Reshaping a minibinder for a DUF2000 protein

A glutamate sits at the end of a short helix on this target, offering a negative charge, a stretch of side chain to lean on and a backbone that can form hydrogen bonds. Nearby runs a helix with an aspartate, a lysine, and a patch of valine, leucine and glycine. The target is a DUF2000 domain-containing protein from Bacillota, and the sequence may be just one domain of it.

The target: MKCIMIVDENLPTGIIANTTAALGISLASAVNGLIGKKLLDKDGRTHQGITNIPIPILTLSKEEIKVRYDELLEKQDEDIHVIGFSEIAQKSLNYDDYGVKLLGVSKSEINYLGLCLYGPKKKINKLTGNLKMLR

The starting binder, 81 residues long: SEREELERELEELVKKLEERLRREGVKDPELKAEIREPVPYKGKPYVPAVIKDKNNEVLELFLAETEKKLIEKIRKFIREN

Backbone model:
Amino acid sequence: MKCIMIVDENLPTGIIANTTAALGISLASAVNGLIGKKLLDKDGRTHQGITNIPIPILTLSKEEIKVRYDELLEKQDEDIHVIGFSEIAQKSLNYDDYGVKLLGVSKSEINYLGLCLYGPKKKINKLTGNLKMLR
Amino acid sequence: SEREELERELEELVKKLEERLRREGVKDPELKAEIREPVPYKGKPYVPAVIKDKNNEVLELFLAETEKKLIEKIRKFIREN
């Protein structure tokens, strides 16, 4: 199993950071077992469990992110978890505002700041193998 | 009527946004406003008003439970922007 995130590198750094944080929270709820156990250091201090897998962050343009998200949602491959963080989500005041706004637009009108893909390593590599890492 | 007033406010906003886009170097901005059918959310109807460019990208989106409330949201937006 492999996880990757895709973001628009031209976004402000704080927006990129928030996008990946939001996607990470959604992933941890959608897929069990991604959080490792609590660990002890040499002094016996407990460190909270964190992600137990790498999460490389790759880049695409805004336009390519939308095309990829829309194609993945249409394909509906049951082996791949696809999570998107839309421009609408980022601009919404709260979750109710977000829910109402989504009902007011069609899929052709929604753009994404980032995506998270989780699935079998071969499938994820095929979808993302030529993408550049966020620098 | 309220619908005619809403259409007038949206037309004013479209003109304002097109002028801003021209100042920013956008060549030939062609914005359109649409008032859409109400959508239910948690048992309440919401009326959407959308402003789009010629590429079908949504520039502004307003929703409210009534056309009167929608007018007020758009007026506030015009005043603040």

All structures and binding effects here are computed estimates that only experiments could confirm.

The glutamate is the target's Glu109, and the helical face runs from Asp96 to Gly104. The binder meets them with three strands and their loops. Each mutant is built on the best design so far, the incumbent, and compared with it.

Once L61E is in the sequence, predicted affinity is lower. The binder's Leu61, on strand 4, rests against the target's Lys101 and Val105. Glutamate might seem a natural partner for that lysine, but the mutant cannot be placed reliably on the target. The site probably prefers hydrocarbon to a partly buried charge.

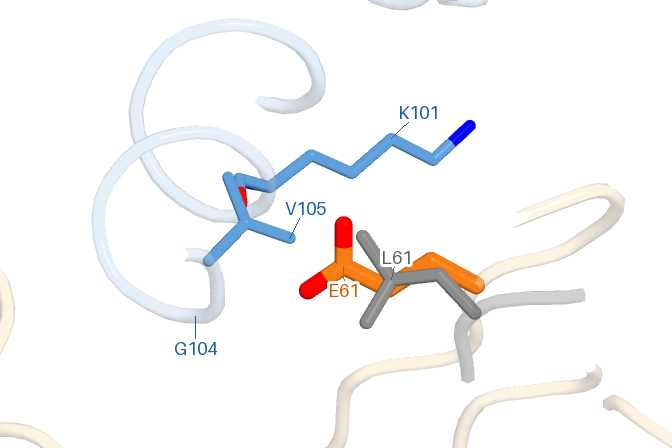
L61E beside the target's Lys101, Gly104 and Val105, with the old side chain gray, the new one orange and target residues blue. The close-ups each come from a single predicted structure, whose polar contacts are dashed; the text counts only contacts that most of the models share.

Following K42Y, the modelled complex is less stable. The binder's Lys42 reaches from a loop to form a salt bridge with the target's Asp96. Tyrosine has no positive charge to offer, and no clear binding arrangement emerges.

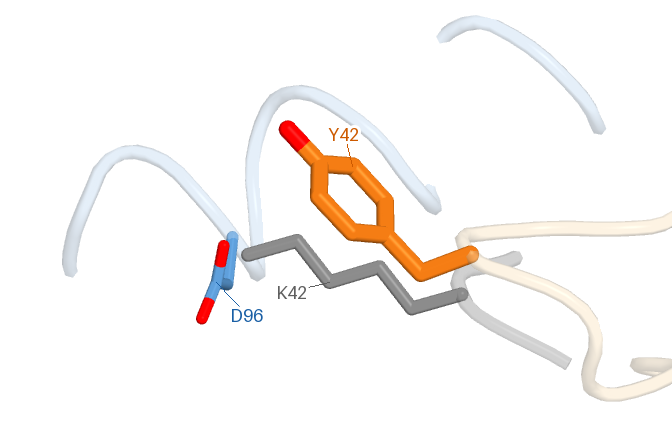
K42Y near the target's Asp96.

With K42E and K52E together, predicted binding worsens. Lys42 pairs with the target's Asp96, and Lys52, on binder strand 3, with its Glu109. Both swaps point an acid at an acid, and the docking becomes uncertain. Repulsion is plausible, though this mutant cannot apportion the blame.

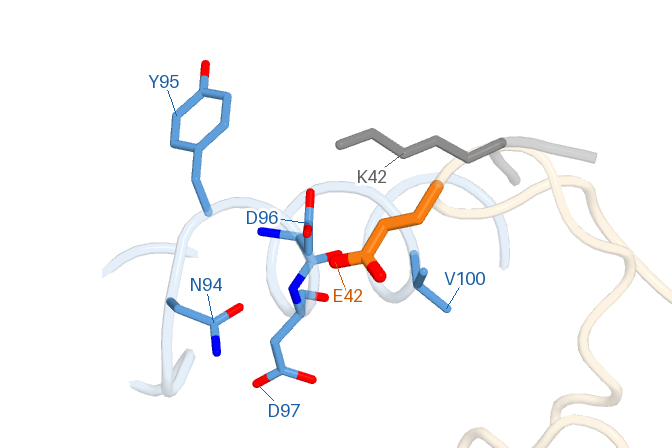
K42E laid onto the earlier design's pose, with the target's Asn94, Tyr95, Asp96, Asp97 and Val100.

The V39I mutant is expected to be a worse binder than the incumbent. Val39, on binder strand 2, touches the target's Leu103. Isoleucine adds just one carbon, yet the mutant has no dependable placement. The fit may be tight, but the contacts don't settle it.

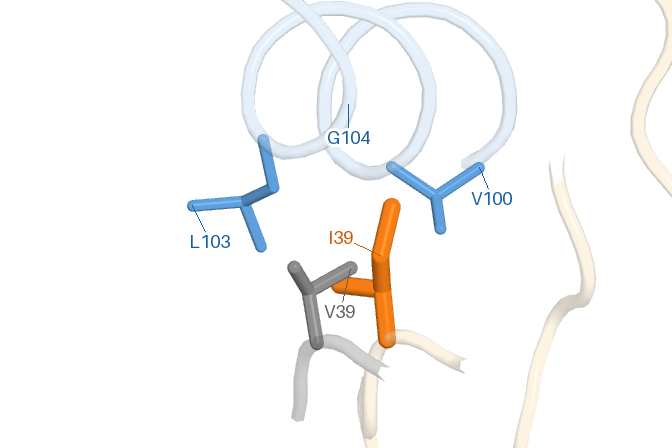
V39I with the target's Val100, Leu103 and Gly104.

Once K52T is in place, computed affinity drops. The binder's Lys52 both lies along the target's Glu109 and pairs with its charge. Short, neutral threonine is poorly equipped for either job, which may be why no convincing complex appears.

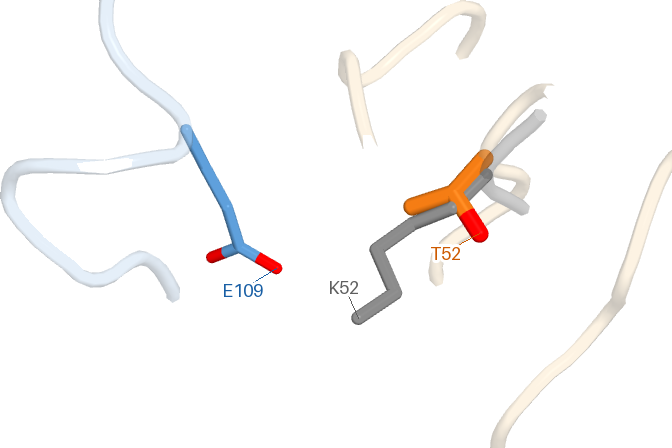
K52T near the target's Glu109.

After R36Y, the complex is predicted to be less stable. From a binder loop, Arg36 hydrogen-bonds to the backbone of the target's Gly104 and forms a salt bridge with Glu109. A rigid, neutral ring is unlikely to do both, and the mutant's position on the target is unresolved. The starting design remains the incumbent.

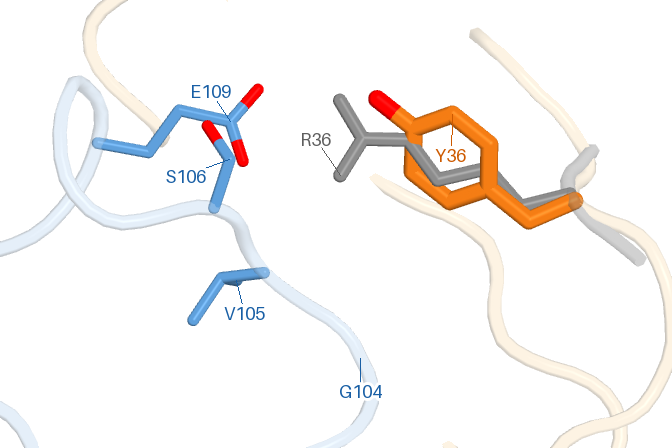
R36Y laid onto the earlier design's pose, with the target's Gly104, Val105, Ser106 and Glu109.

With P40E, predicted binding improves. Proline and glutamate alike only graze the target's Leu103, so the contacts don't explain the gain. Removing a proline from binder strand 2 may let the backbone settle more comfortably. This mutant becomes the incumbent.

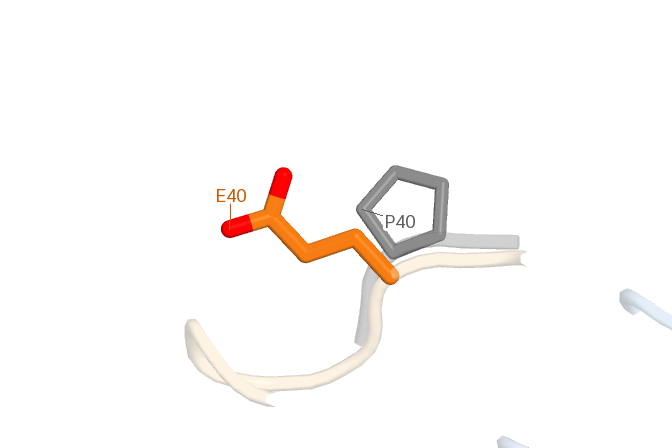
P40E, with no target residue close enough to be drawn.

The E57L mutant comes out as a better binder than the incumbent in the modelling. In its binder loop, Glu57 forms a salt bridge with the target's Lys62 and a hydrogen bond with Asn111. Leucine gives up both and nestles against the target's Glu109 and Asn111.

Its neighbors gain too: the binder's Val58 touches the target's Val105 and makes a backbone-to-backbone hydrogen bond with Glu109, while the backbone of binder Leu59 bonds to the target's Lys91. A better-seated loop seems to outweigh the lost polar pairs. The swap stays.

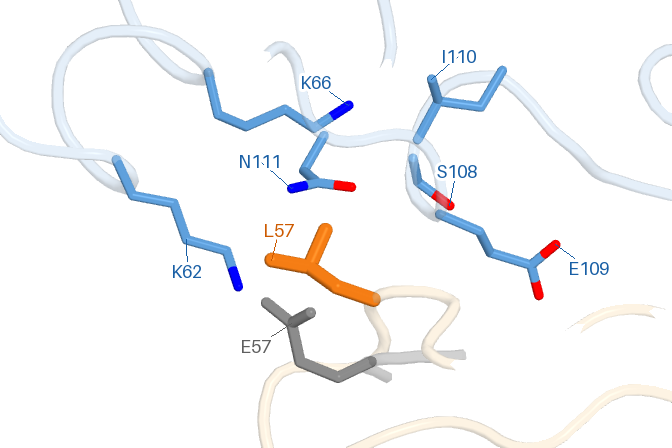
E57L among the target's Lys62, Lys66, Ser108, Glu109, Ile110 and Asn111.

Once P48L is added, expected affinity is about the same. Pro48, on binder strand 3, sits against the target's Gly104, whereas leucine merely brushes Val100, Lys101 and Gly104. The binder's Val58 and Leu61 lose the target's Val105, and binder Glu34 drifts near the like-charged Glu109. The extra bulk apparently buys nothing, and proline stays.

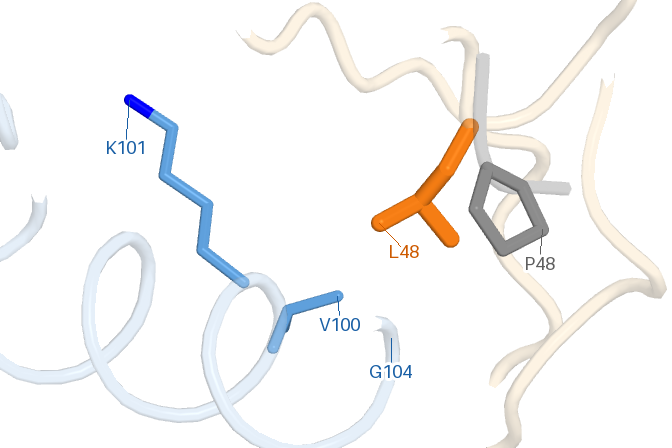
P48L with the target's Val100, Lys101 and Gly104.

Following K42N, the computed complex is less stable. The salt bridge to the target's Asp96 disappears, and asparagine finds no lasting contact. With tyrosine also faring worse here, the binder likely needs lysine's charge and reach.

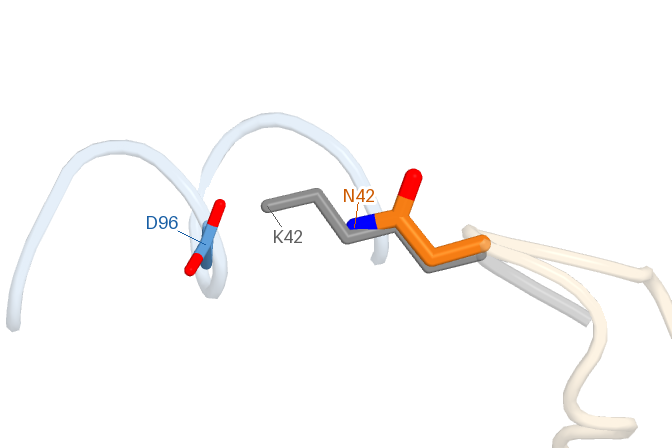
K42N near the target's Asp96.

With E60Y and L63F together on binder strand 4, predicted binding worsens sharply. Glu60 has a salt bridge with the target's Lys91, while tyrosine holds on to nothing. Phenylalanine keeps Leu63's contacts with the target's Val100 and Lys101 and adds Gly104, which the binder's Pro48 loses. Binder Asn56 gains a hydrogen bond to the target's Ser108. The lost charge pair, crowding by the phenylalanine, or both could be responsible.

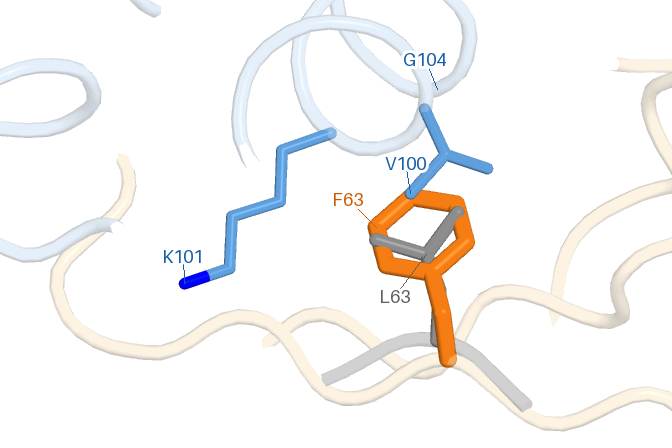
L63F with the target's Val100, Lys101 and Gly104.

The Y41R mutant is predicted to bind the target less well than the incumbent. Tyr41, on binder strand 2, hydrogen-bonds to the target's Asp96 and lies across Asp96, Gly99, Val100 and Leu103. Arginine makes a salt bridge with Asp96 and still touches the other three. A flat ring probably covers this patch better than a flexible, charged chain.

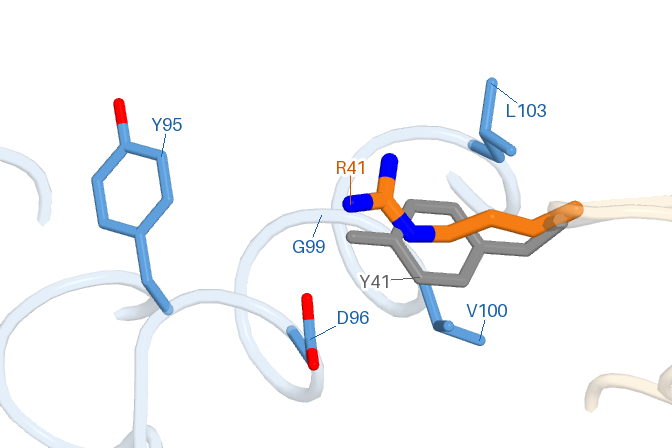
Y41R against the target's Tyr95, Asp96, Gly99, Val100 and Leu103.

Once V14A and L61I are both in the sequence, modelled affinity is higher. Position 14, in the binder's first helix, has no persistent target contact before or after. At 61, isoleucine keeps the target's Lys101 and trades Val105 for Gly104. That is the visible change at the interface, but neither swap is tested alone, so neither can claim the credit. Both carry forward.

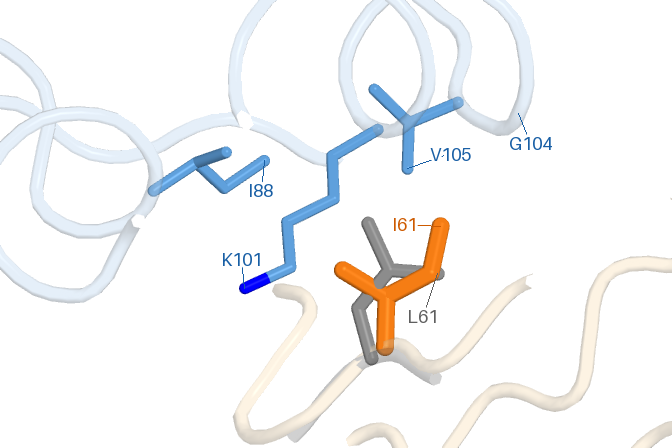
L61I with the target's Ile88, Lys101, Gly104 and Val105.

Following L63A, the complex is expected to be more stable. The binder's Leu63 presses on the target's Val100 and Lys101, while alanine only just reaches Val100. Binder Ile61 now meets the target's Ile88 instead of Gly104, and binder Leu57 and Val58 let go of Asn111 and Val105, respectively. Trimming the side chain may give the strand room to seat itself better. This is the new incumbent.

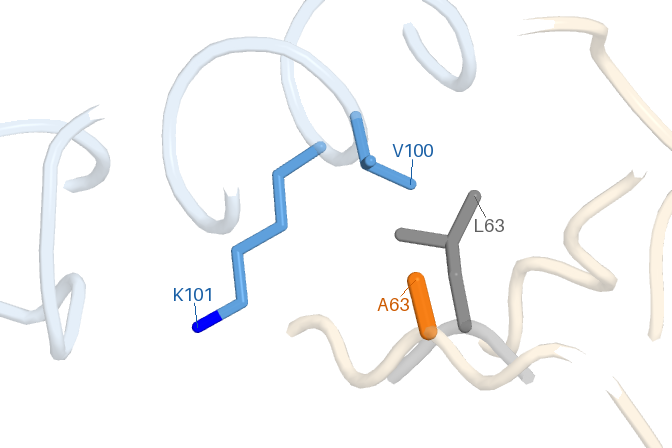
L63A beside the target's Val100 and Lys101.

With I61A, computed binding worsens. The binder's Ile61 spans the target's Ile88 and Lys101. Alanine keeps Lys101 and adds a backbone hydrogen bond to it, but loses Ile88. Binder Leu57 regains the target's Asn111, while binder Val58 stops leaning on Glu109 and binder Glu34 approaches that acid. This position seems to need hydrophobic bulk.

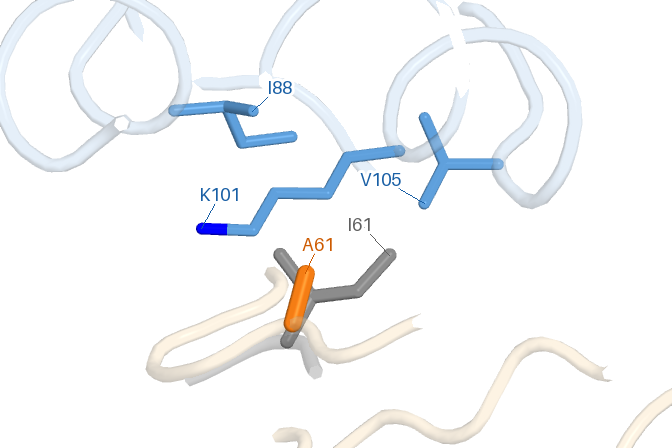
I61A with the target's Ile88, Lys101 and Val105.

The mutant combining R36H and I61Q is a far worse binder than the incumbent, by prediction. Histidine keeps Arg36's hydrogen bond to the target's Gly104 backbone but not its salt bridge with Glu109. Glutamine touches the target's Lys101 and bonds to its backbone, but loses Ile88. The binder's Leu57 slides from Glu109 to Asn111, and its Glu34 again nears Glu109. Both losses echo earlier mutants, though their shares can't be separated.

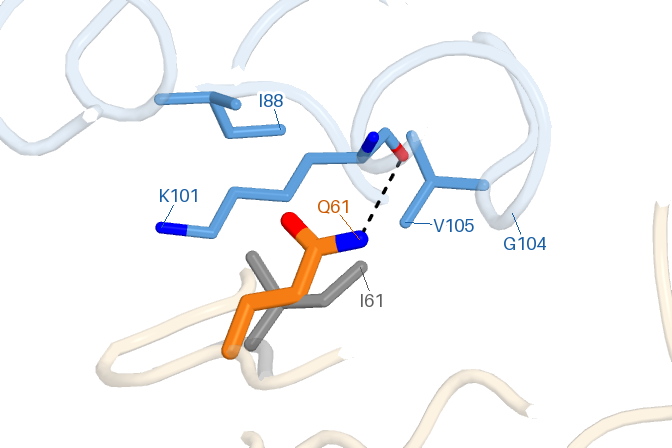
I61Q with the target's Ile88, Lys101, Gly104 and Val105.

Once V58R is introduced, predicted affinity is essentially unchanged. The binder's Val58 lies against the target's Glu109 and shares a backbone hydrogen bond with it, while arginine makes no consistent contact. Binder Leu57 loses the target's Lys66 and Glu109, and binder Leu59 its bond to Lys91. Meanwhile binder Asn56 settles on the target's Ser108 and Glu109 and bonds to the Ser108 backbone, perhaps making up the difference. Valine stays.

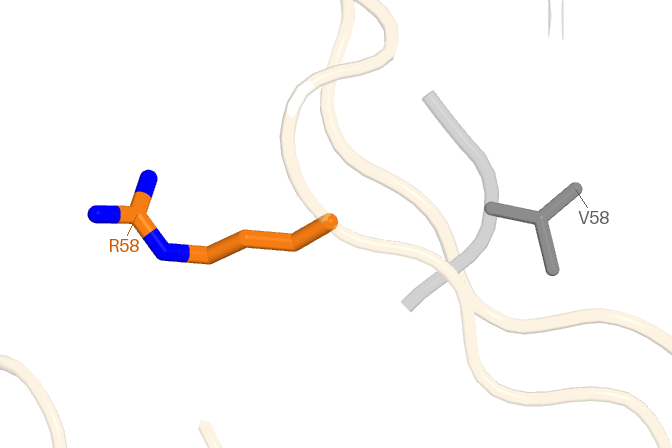
V58R with the old binder laid onto the new pose and no target residue close enough to be drawn.

The best design overall carries V14A, P40E, E57L, L61I and L63A. It is predicted to bind far better than the start, and its modelled interface is confident.

Its sequence: SEREELERELEELAKKLEERLRREGVKDPELKAEIREPVEYKGKPYVPAVIKDKNNLVLEIFAAETEKKLIEKIRKFIREN

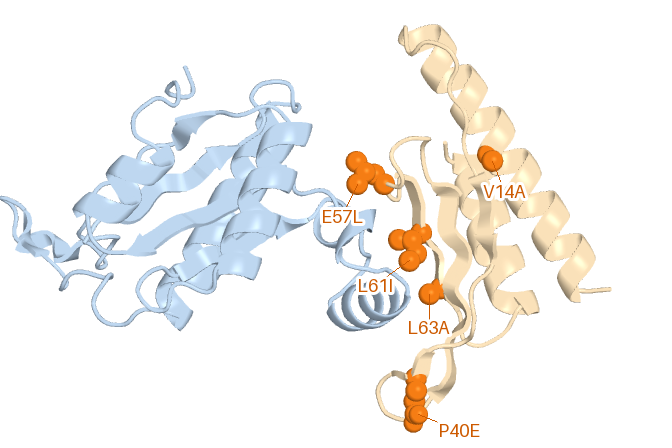
The whole final complex, with the target pale blue, the binder pale orange and the side chains that differ from the start as orange spheres.

The predictions favor long, positive side chains facing the target's two acids: the binder's Lys42 at Asp96, and its Arg36 and Lys52 at Glu109, with Arg36 also holding the Gly104 backbone. Over the target's Gly99, Val100 and Leu103, they favor the ring of binder Tyr41, with a compact Val39 alongside. Binder Tyr46 and Pro48 cover the target's Val100 and Gly104, and binder Glu60 pairs with its Lys91, though none of these three is shown to be essential.

Elsewhere the predictions favor well-sized hydrophobic residues on the binder: leucine at 57 against the target's Lys66 and Glu109, isoleucine at 61 between its Ile88 and Lys101, and just alanine at 63. Glutamate beats proline at binder position 40, while 48 and 58 each tolerate the one swap tried. They argue against removing or reversing the three positive charges, enlarging Val39, replacing Tyr41's ring with arginine, or making position 61 small or polar.